# Substitutions in a minibinder against a Lacticaseibacillus PASTA domain-containing protein

Target, a PASTA domain-containing protein: MPLVPDLRARPLAEAQLQLKTLGLVGRPIKVTAAVRYANRQPQTVLSMTPPPGQQAKTAAVVKLFYLDAKTLAASQRQAEVLAKKPTATPAHPDLAQKLPAKRHRPQLSEPVKPRELFKS

Starting binder, 91 residues: SELRRIVRRLLELGKDPRAREEAEDVIGEINQLLMPYPYFVELDGFSMMVGGRRVIAIRIMDSYGREASRRNFRVDSSADEIFREMKRVIQ

Backbone model:
């Protein structure tokens, strides 16, 4: 059984081709705009499911999360809005922007528990 | 829940046949929430007339690209119908 290669940061089309040569199926999934995507390249792989290094049977689907140019622009606008918000100034000026500066979190890397997703 | 709200928006978009592109973006949002699950969804039919009712067709696919479920949902139905079908198949 092939191992899922690490395709993160690769162009989406190249990633799909590489999966095909391994007998796997790349399924592109477009992400929603988020501040964490403001510095990413469009049409490149942001994350994968299953993660690189797992074994997969022939014909298994590998989800390839990506953004298009529209989603990138929206992500950049969100980052610009966030950067203009006032922040508290700490006693050590070099660290003030860093401590609260991670006001966004990498959302795609955090698993969603099954029960939480389907709770109403 | 976030999924229920997103599914409700999908049904609202299904009322307008011209909104397929927006609906595909919503499918993307659903699939982003499904990132840790061995399933993904596809929009197999959008804003089509079936039996005198306007429907969308949701296909739930497993990790081998096999169809685990395909159902038509009336655009005037509750989001709970899609939510429950997804829960049944995925959870």
């Amino acid at each position: 059984m092939p191992l899922v290669p690490d395709l993160r940061a690769r162009p989406l089309a190249e990633a799909q081709l590489q999966l095909k040569t391994l007998g796997l199926v790349g399924r592109p999934i477009k992400v929603t705009a988020a501040v964490r995507y403001a510095n990413r390249q469009p049409q490149t792989v942001l994350s994968m499911t299953p993660p690189p290094g797992q074994q997969a049977k022939t014909a298994a689907v590998v989800k390839l999360f990506y953004l298009d140019a529209k989603t990138l622009a929206a992500s950049q606008r969100q980052a610009e809005v966030l950067a203009k918000k006032p922040t508290a100034t700490p006693a050590h000026p070099d660290l003030a922007q860093k401590l609260p500066a991670k006001r966004h979190r990498p959302q795609l890397s955090e698993p969603v528990k099954p029960r939480e997703l389907f709770k109403s | 829940s976030e999924l229920r709200r997103i599914v409700r928006r999908l049904l609202e978009l299904g009322k307008d046949p011209r909104a397929r592109e927006e609906a595909e973006d919503v499918i993307g949002e659903i699939n982003q929430l499904l990132m840790p699950y061995p399933y993904f969804v596809e929009l197999d039919g959008f804003s089509m007339m079936v039996g005198g009712r306007r429907v969308i067709a949701i296909r739930i696919m497993d990790s081998y690209g096999r169809e685990a479920s395909r159902r038509n949902f009336r655009v005037d139905s509750s989001a709970d119908e899609i939510f429950r079908e997804m829960k049944r198949v995925i959870q």

The site has two parts. The target's strands, including Arg27, Ile29, Lys63 and Phe65, face the binder's second helix, the following loop and its first strand. Near the target's C-terminus, Leu117 and Phe118 lie against the binder's helices.

All structures and binding outcomes here are computed, not measured. Each candidate is compared with the parent sequence, the best design so far.

## 1. M35R/Y37E

Is M35R/Y37E predicted to bind less well than the parent sequence?

Result: No, better, and it becomes the parent. Like methionine, loop residue Arg35 lies against target Phe65, but it adds side-chain hydrogen bonds to Ser47 and the Met48 backbone. Glu37 keeps a backbone bond to target Lys63 and trades Leu117 for Pro114. Either substitution could be responsible.

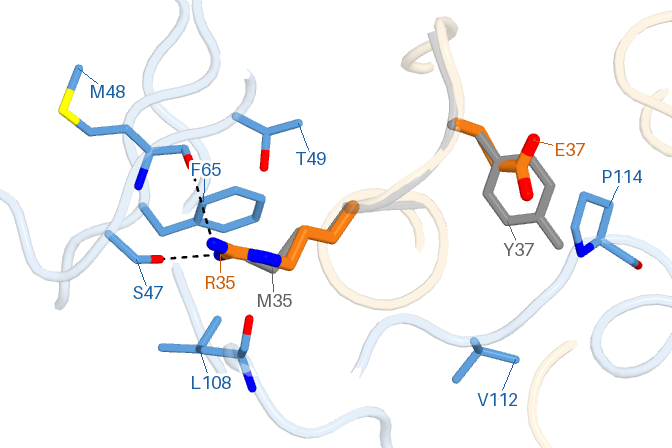
M35R/Y37E near target Ser47, Met48, Phe65 and Pro114, with old side chains gray, new ones orange and target residues blue. Throughout, dashed lines are the polar contacts of just the one model drawn; the text follows the consensus of the predictions, so the two can differ.

## 2. L3I

Tighter or looser predicted binding after L3I?

Result: Neither, really, so the parent stays. In the first helix, Ile3 touches target Leu117 as well as Phe118, while two binder loop contacts lapse. Both hydrophobic isomers seem to suit this patch.

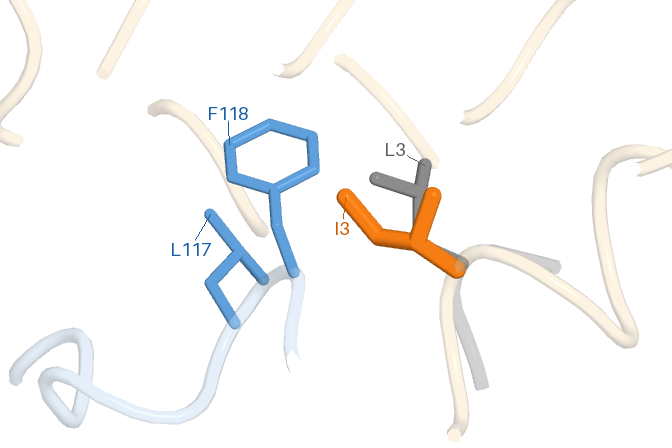
L3I beside target Leu117 and Phe118.

## 3. R35E/Y64E

Is R35E/Y64E expected to bind more tightly than the parent?

Result: No, it is essentially unchanged and is not kept. Glu35 hydrogen-bonds to target Thr49 instead of Ser47 and still meets Phe65, so positive charge appears dispensable here. Loop residue Glu64 only grazes the target, where tyrosine rested on Lys57 and Ala60.

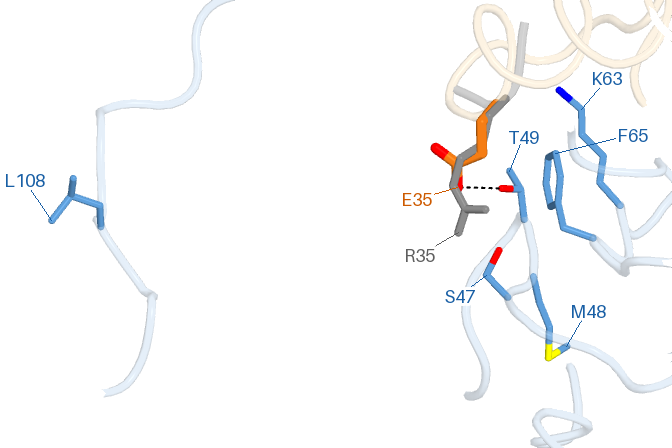
R35E near target Ser47, Thr49 and Phe65.

## 4. I90E/Q91W

Does I90E/Q91W bind less well in the prediction?

Result: Yes, far less well. Both C-terminal positions lose steady contact, giving up target Phe118 and, for residue 91, Arg115. A charged glutamate plausibly suits the aromatic ring poorly, though the bulky tryptophan may share the blame.

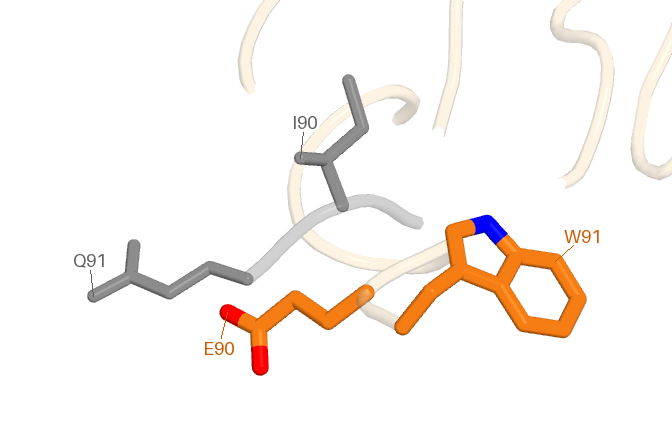
I90E/Q91W with the old binder laid onto the new pose and no target residue close enough to draw.

## 5. I90M

Is modelled binding tighter or looser with I90M?

Result: About the same, leaving the parent in place. In the third helix, methionine covers target Phe118 as isoleucine does, preserving a hydrophobic contact.

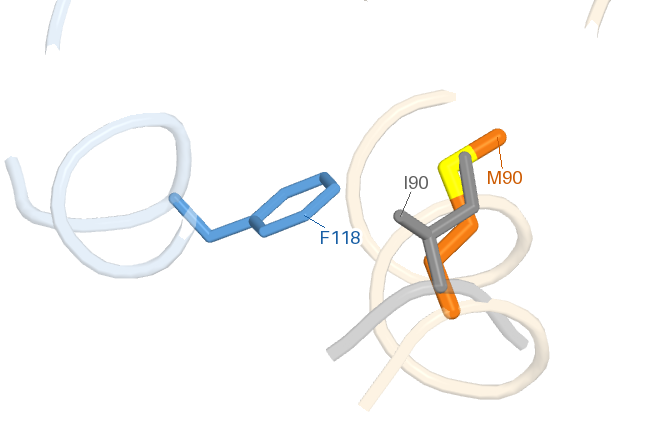
I90M beside target Phe118.

## 6. Q32R/R35E

Does Q32R/R35E tighten predicted binding?

Result: No; it is much weaker. In the second helix, Gln32 touches target Val31 and hydrogen-bonds to Thr32. Arginine loses these contacts and sits near the like charge of target Arg36. Glu35 is tolerated in candidate 3, so Arg32 is the likelier cause.

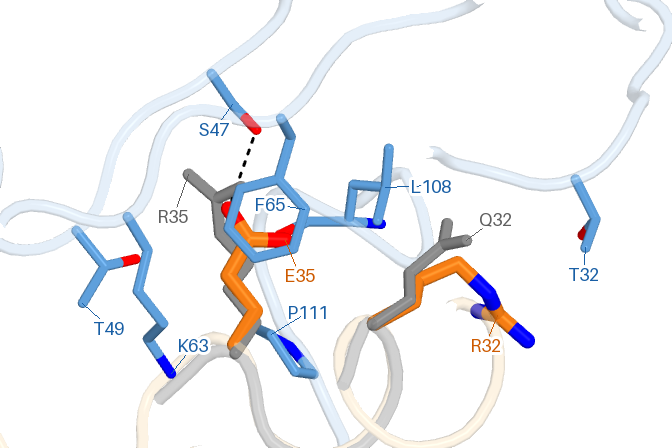
Q32R/R35E near target Thr32, Ser47, Thr49 and Phe65.

## 7. N31D/R35M

Is N31D/R35M expected to bind less well than the parent?

Result: Yes, far less well, with no reliable placement on the target. The parent's Asn31, in the second helix, rests on target Ile29. Met35 docks in the starting design, so a new charge beside that hydrophobic residue is the stronger suspect.

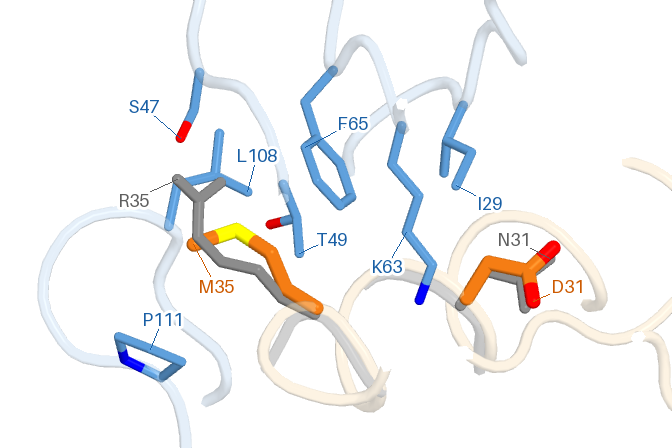
N31D/R35M near target Ile29, Ser47 and Phe65.

## 8. N31P/R35W

Tighter or looser computed binding after N31P/R35W?

Result: Much looser, and the binding mode is uncertain. Proline may distort the helix facing target Ile29, and tryptophan may be too bulky where arginine reaches Ser47. Their effects cannot be separated.

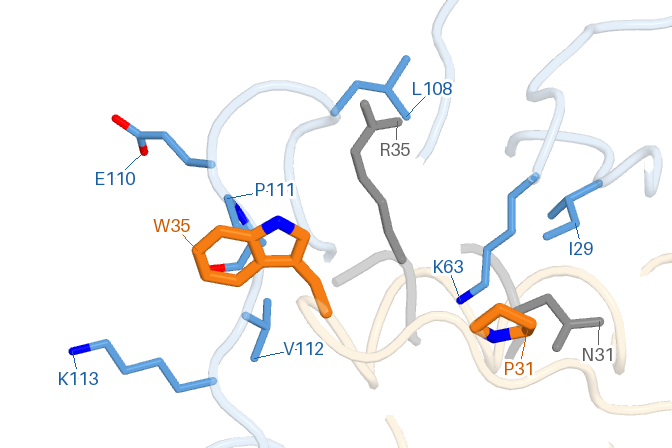
N31P/R35W laid onto the earlier design's pose, near target Ile29, Lys63 and Pro111.

## 9. A68V/I90M

Is A68V/I90M predicted to bind more tightly?

Result: Yes, and it becomes the parent. Met90 stays on target Phe118, while position 68, in the third strand, makes no steady target contact before or after. Elsewhere, binder Arg4, Gln32 and Tyr64 gain target Ser120, Phe65 and Ala59, respectively. Since I90M alone is neutral, Val68 probably helps indirectly, by itself or with Met90.

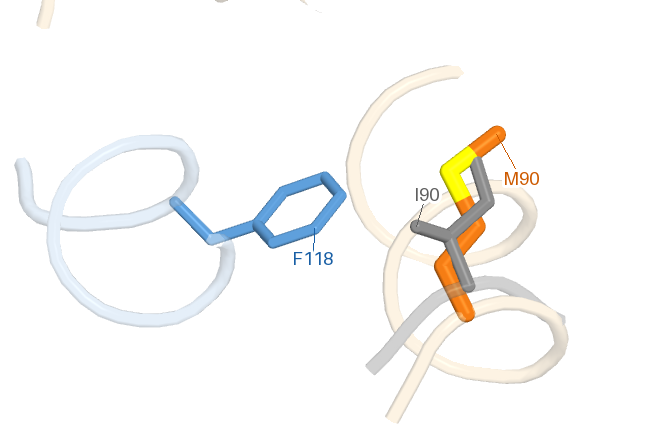
I90M beside target Phe118.

## 10. N31D/R35E

Does the modelled N31D/R35E variant bind less well?

Result: Yes, far less well, and no dependable complex emerges. The parent's contacts with target Ile29, Ser47 and Phe65 can no longer be traced. Given candidates 3 and 7, suspicion again falls on Asp31.

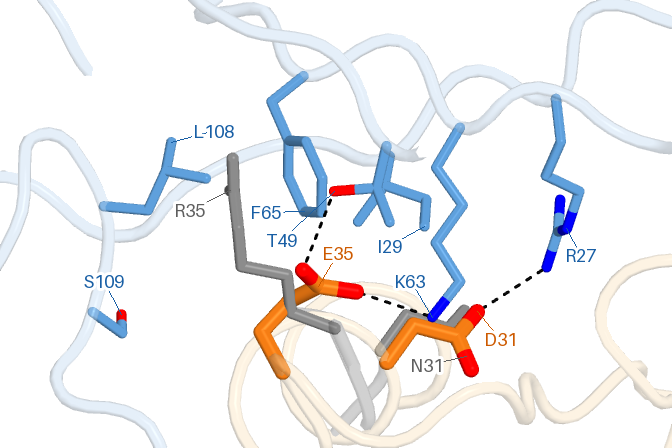
N31D/R35E near target Ile29, Thr49 and Phe65.

## 11. P36D

Tighter or looser predicted binding after P36D?

Result: Tighter, making this the new parent. Loop residue Pro36 rests on target Pro111, whereas aspartate merely brushes Thr49, and binder Arg4 loses target Ser120. The contacts do not explain the gain. A freer loop, or negative charge near a basic target, might contribute.

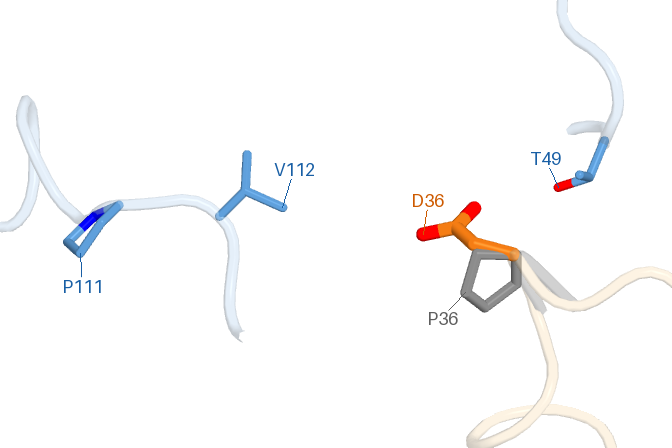
P36D near target Thr49, Pro111 and Val112.

## 12. E29K/Q91Y

Is E29K/Q91Y expected to bind more tightly than the parent?

Result: No; binding is weaker. Helix position 29 still touches target Thr32, and Tyr91 sits against target Arg115, which glutamine hardly reaches. These contacts show no loss, but reversing a negative charge near a lysine- and arginine-rich surface may be costly.

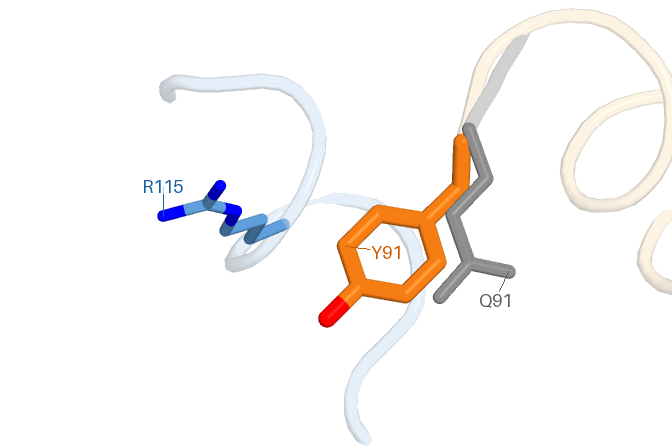
Q91Y beside target Arg115.

## 13. Q32L/F40M

Is Q32L/F40M predicted to bind less well?

Result: Yes, far less well. Leu32 still meets target Val31 and Phe65 but cannot hydrogen-bond to the Thr32 backbone as glutamine does. In the first strand, Met40 keeps target Arg27 and exchanges Val61 for Ile29 and Lys63. Binder Leu3 also loses target Leu117. The missing bond or the missing ring could account for the drop.

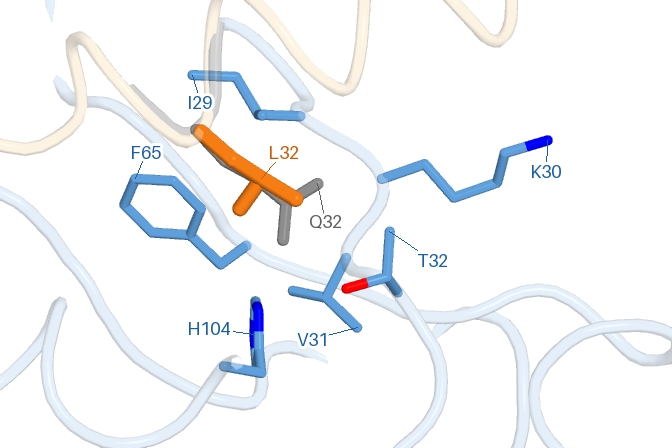
Q32L near target Val31, Thr32 and Phe65.

## 14. R35L/F40N

Is computed binding tighter or looser with R35L/F40N?

Result: Much looser, with no trustworthy docked position. Leucine cannot make arginine's bond to target Ser47, and small, polar asparagine is probably a poor replacement for a ring spanning target Arg27 and Val61. Neither is tested alone.

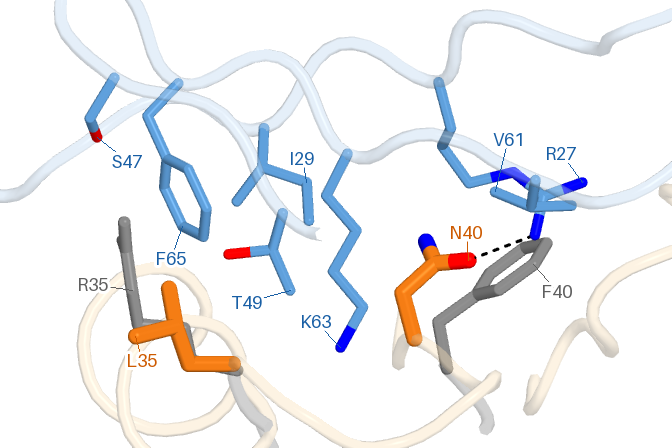
R35L/F40N near target Arg27, Ser47, Val61 and Phe65.

## 15. E21D/R35K

Does E21D/R35K bind more tightly in the prediction?

Result: No, more weakly. Lys35 retains target Ser47 and Phe65, though its backbone bond moves from Lys63 to Thr49. In the second helix, the shorter Asp21 loses glutamate's salt bridge to target Lys70, a plausible but unproven cause.

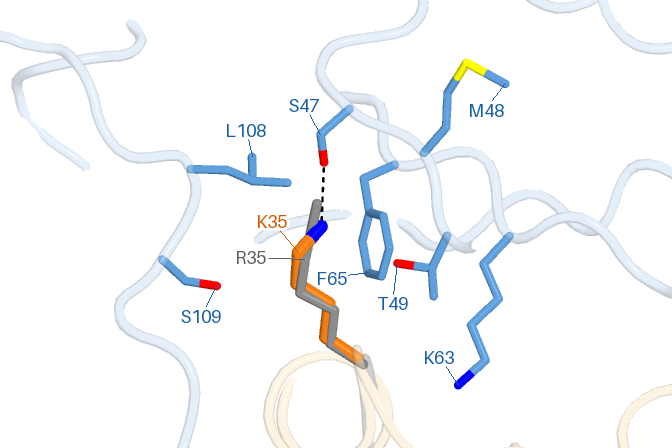
R35K near target Ser47, Thr49, Lys63 and Phe65.

## 16. S1K/F40Y

Is S1K/F40Y expected to bind less well than the parent?

Result: Yes, far less well. Lys1 loses serine's hydrogen bond to the target Lys119 backbone, and binder Leu3 slips off target Leu117. Tyr40 keeps target Arg27 and Val61. The visible losses are at the binder's N-terminus, but the added hydroxyl may also matter.

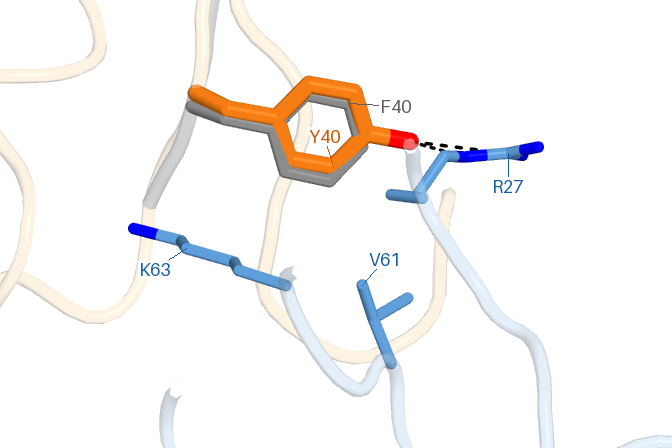
F40Y near target Arg27, Val61 and Lys63.

## The best design

Candidate 11, carrying M35R/P36D/Y37E/A68V/I90M, is predicted to bind far better than the starting binder, with a confidently modelled interface.

Final sequence: SELRRIVRRLLELGKDPRAREEAEDVIGEINQLLRDEPYFVELDGFSMMVGGRRVIAIRIMDSYGREVSRRNFRVDSSADEIFREMKRVMQ

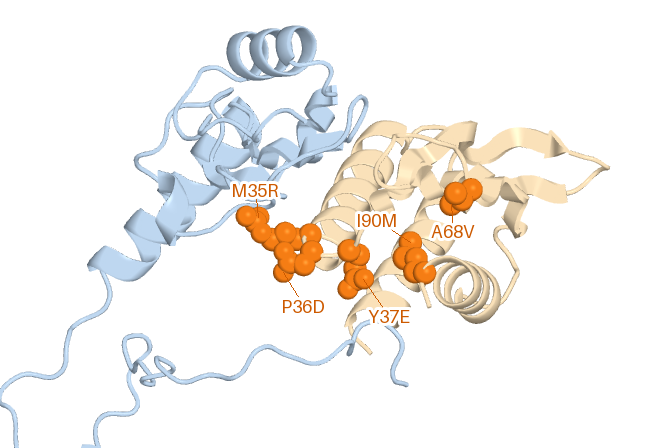
The final complex, with the target pale blue, the binder pale orange and side chains that differ from the start as orange spheres.

## What does this target want from a binder?

The predictions favor hydrophobic cover for target Leu117 and Phe118, supplied by binder Leu3, Leu33, Phe83, Met86 and Met90. Isoleucine serves about equally at 3 and 90.

Along the target's strands, they favor backbone hydrogen bonds from binder residues 34, 35, 37 and 39 to Lys63, with neutral, polar Asn31 and Gln32 against target Ile29 and Val31. Binder Phe40 spans target Arg27 and Val61. Position 35 suits a long side chain that lies on target Phe65 and hydrogen-bonds nearby, as arginine does.

Binder Glu21, Asp25 and Glu42 pair with target Lys70, Lys30 and Arg27. The best design also has Asp36, Glu37 and Val68, although their contacts do not establish why they would help.

The predictions disfavor aspartate or proline at 31, arginine or leucine at 32, replacing Phe40, glutamate at 90, lysine at 1 or 29, and shortening Glu21. Each of these warnings comes from paired substitutions, so individual blame remains an inference.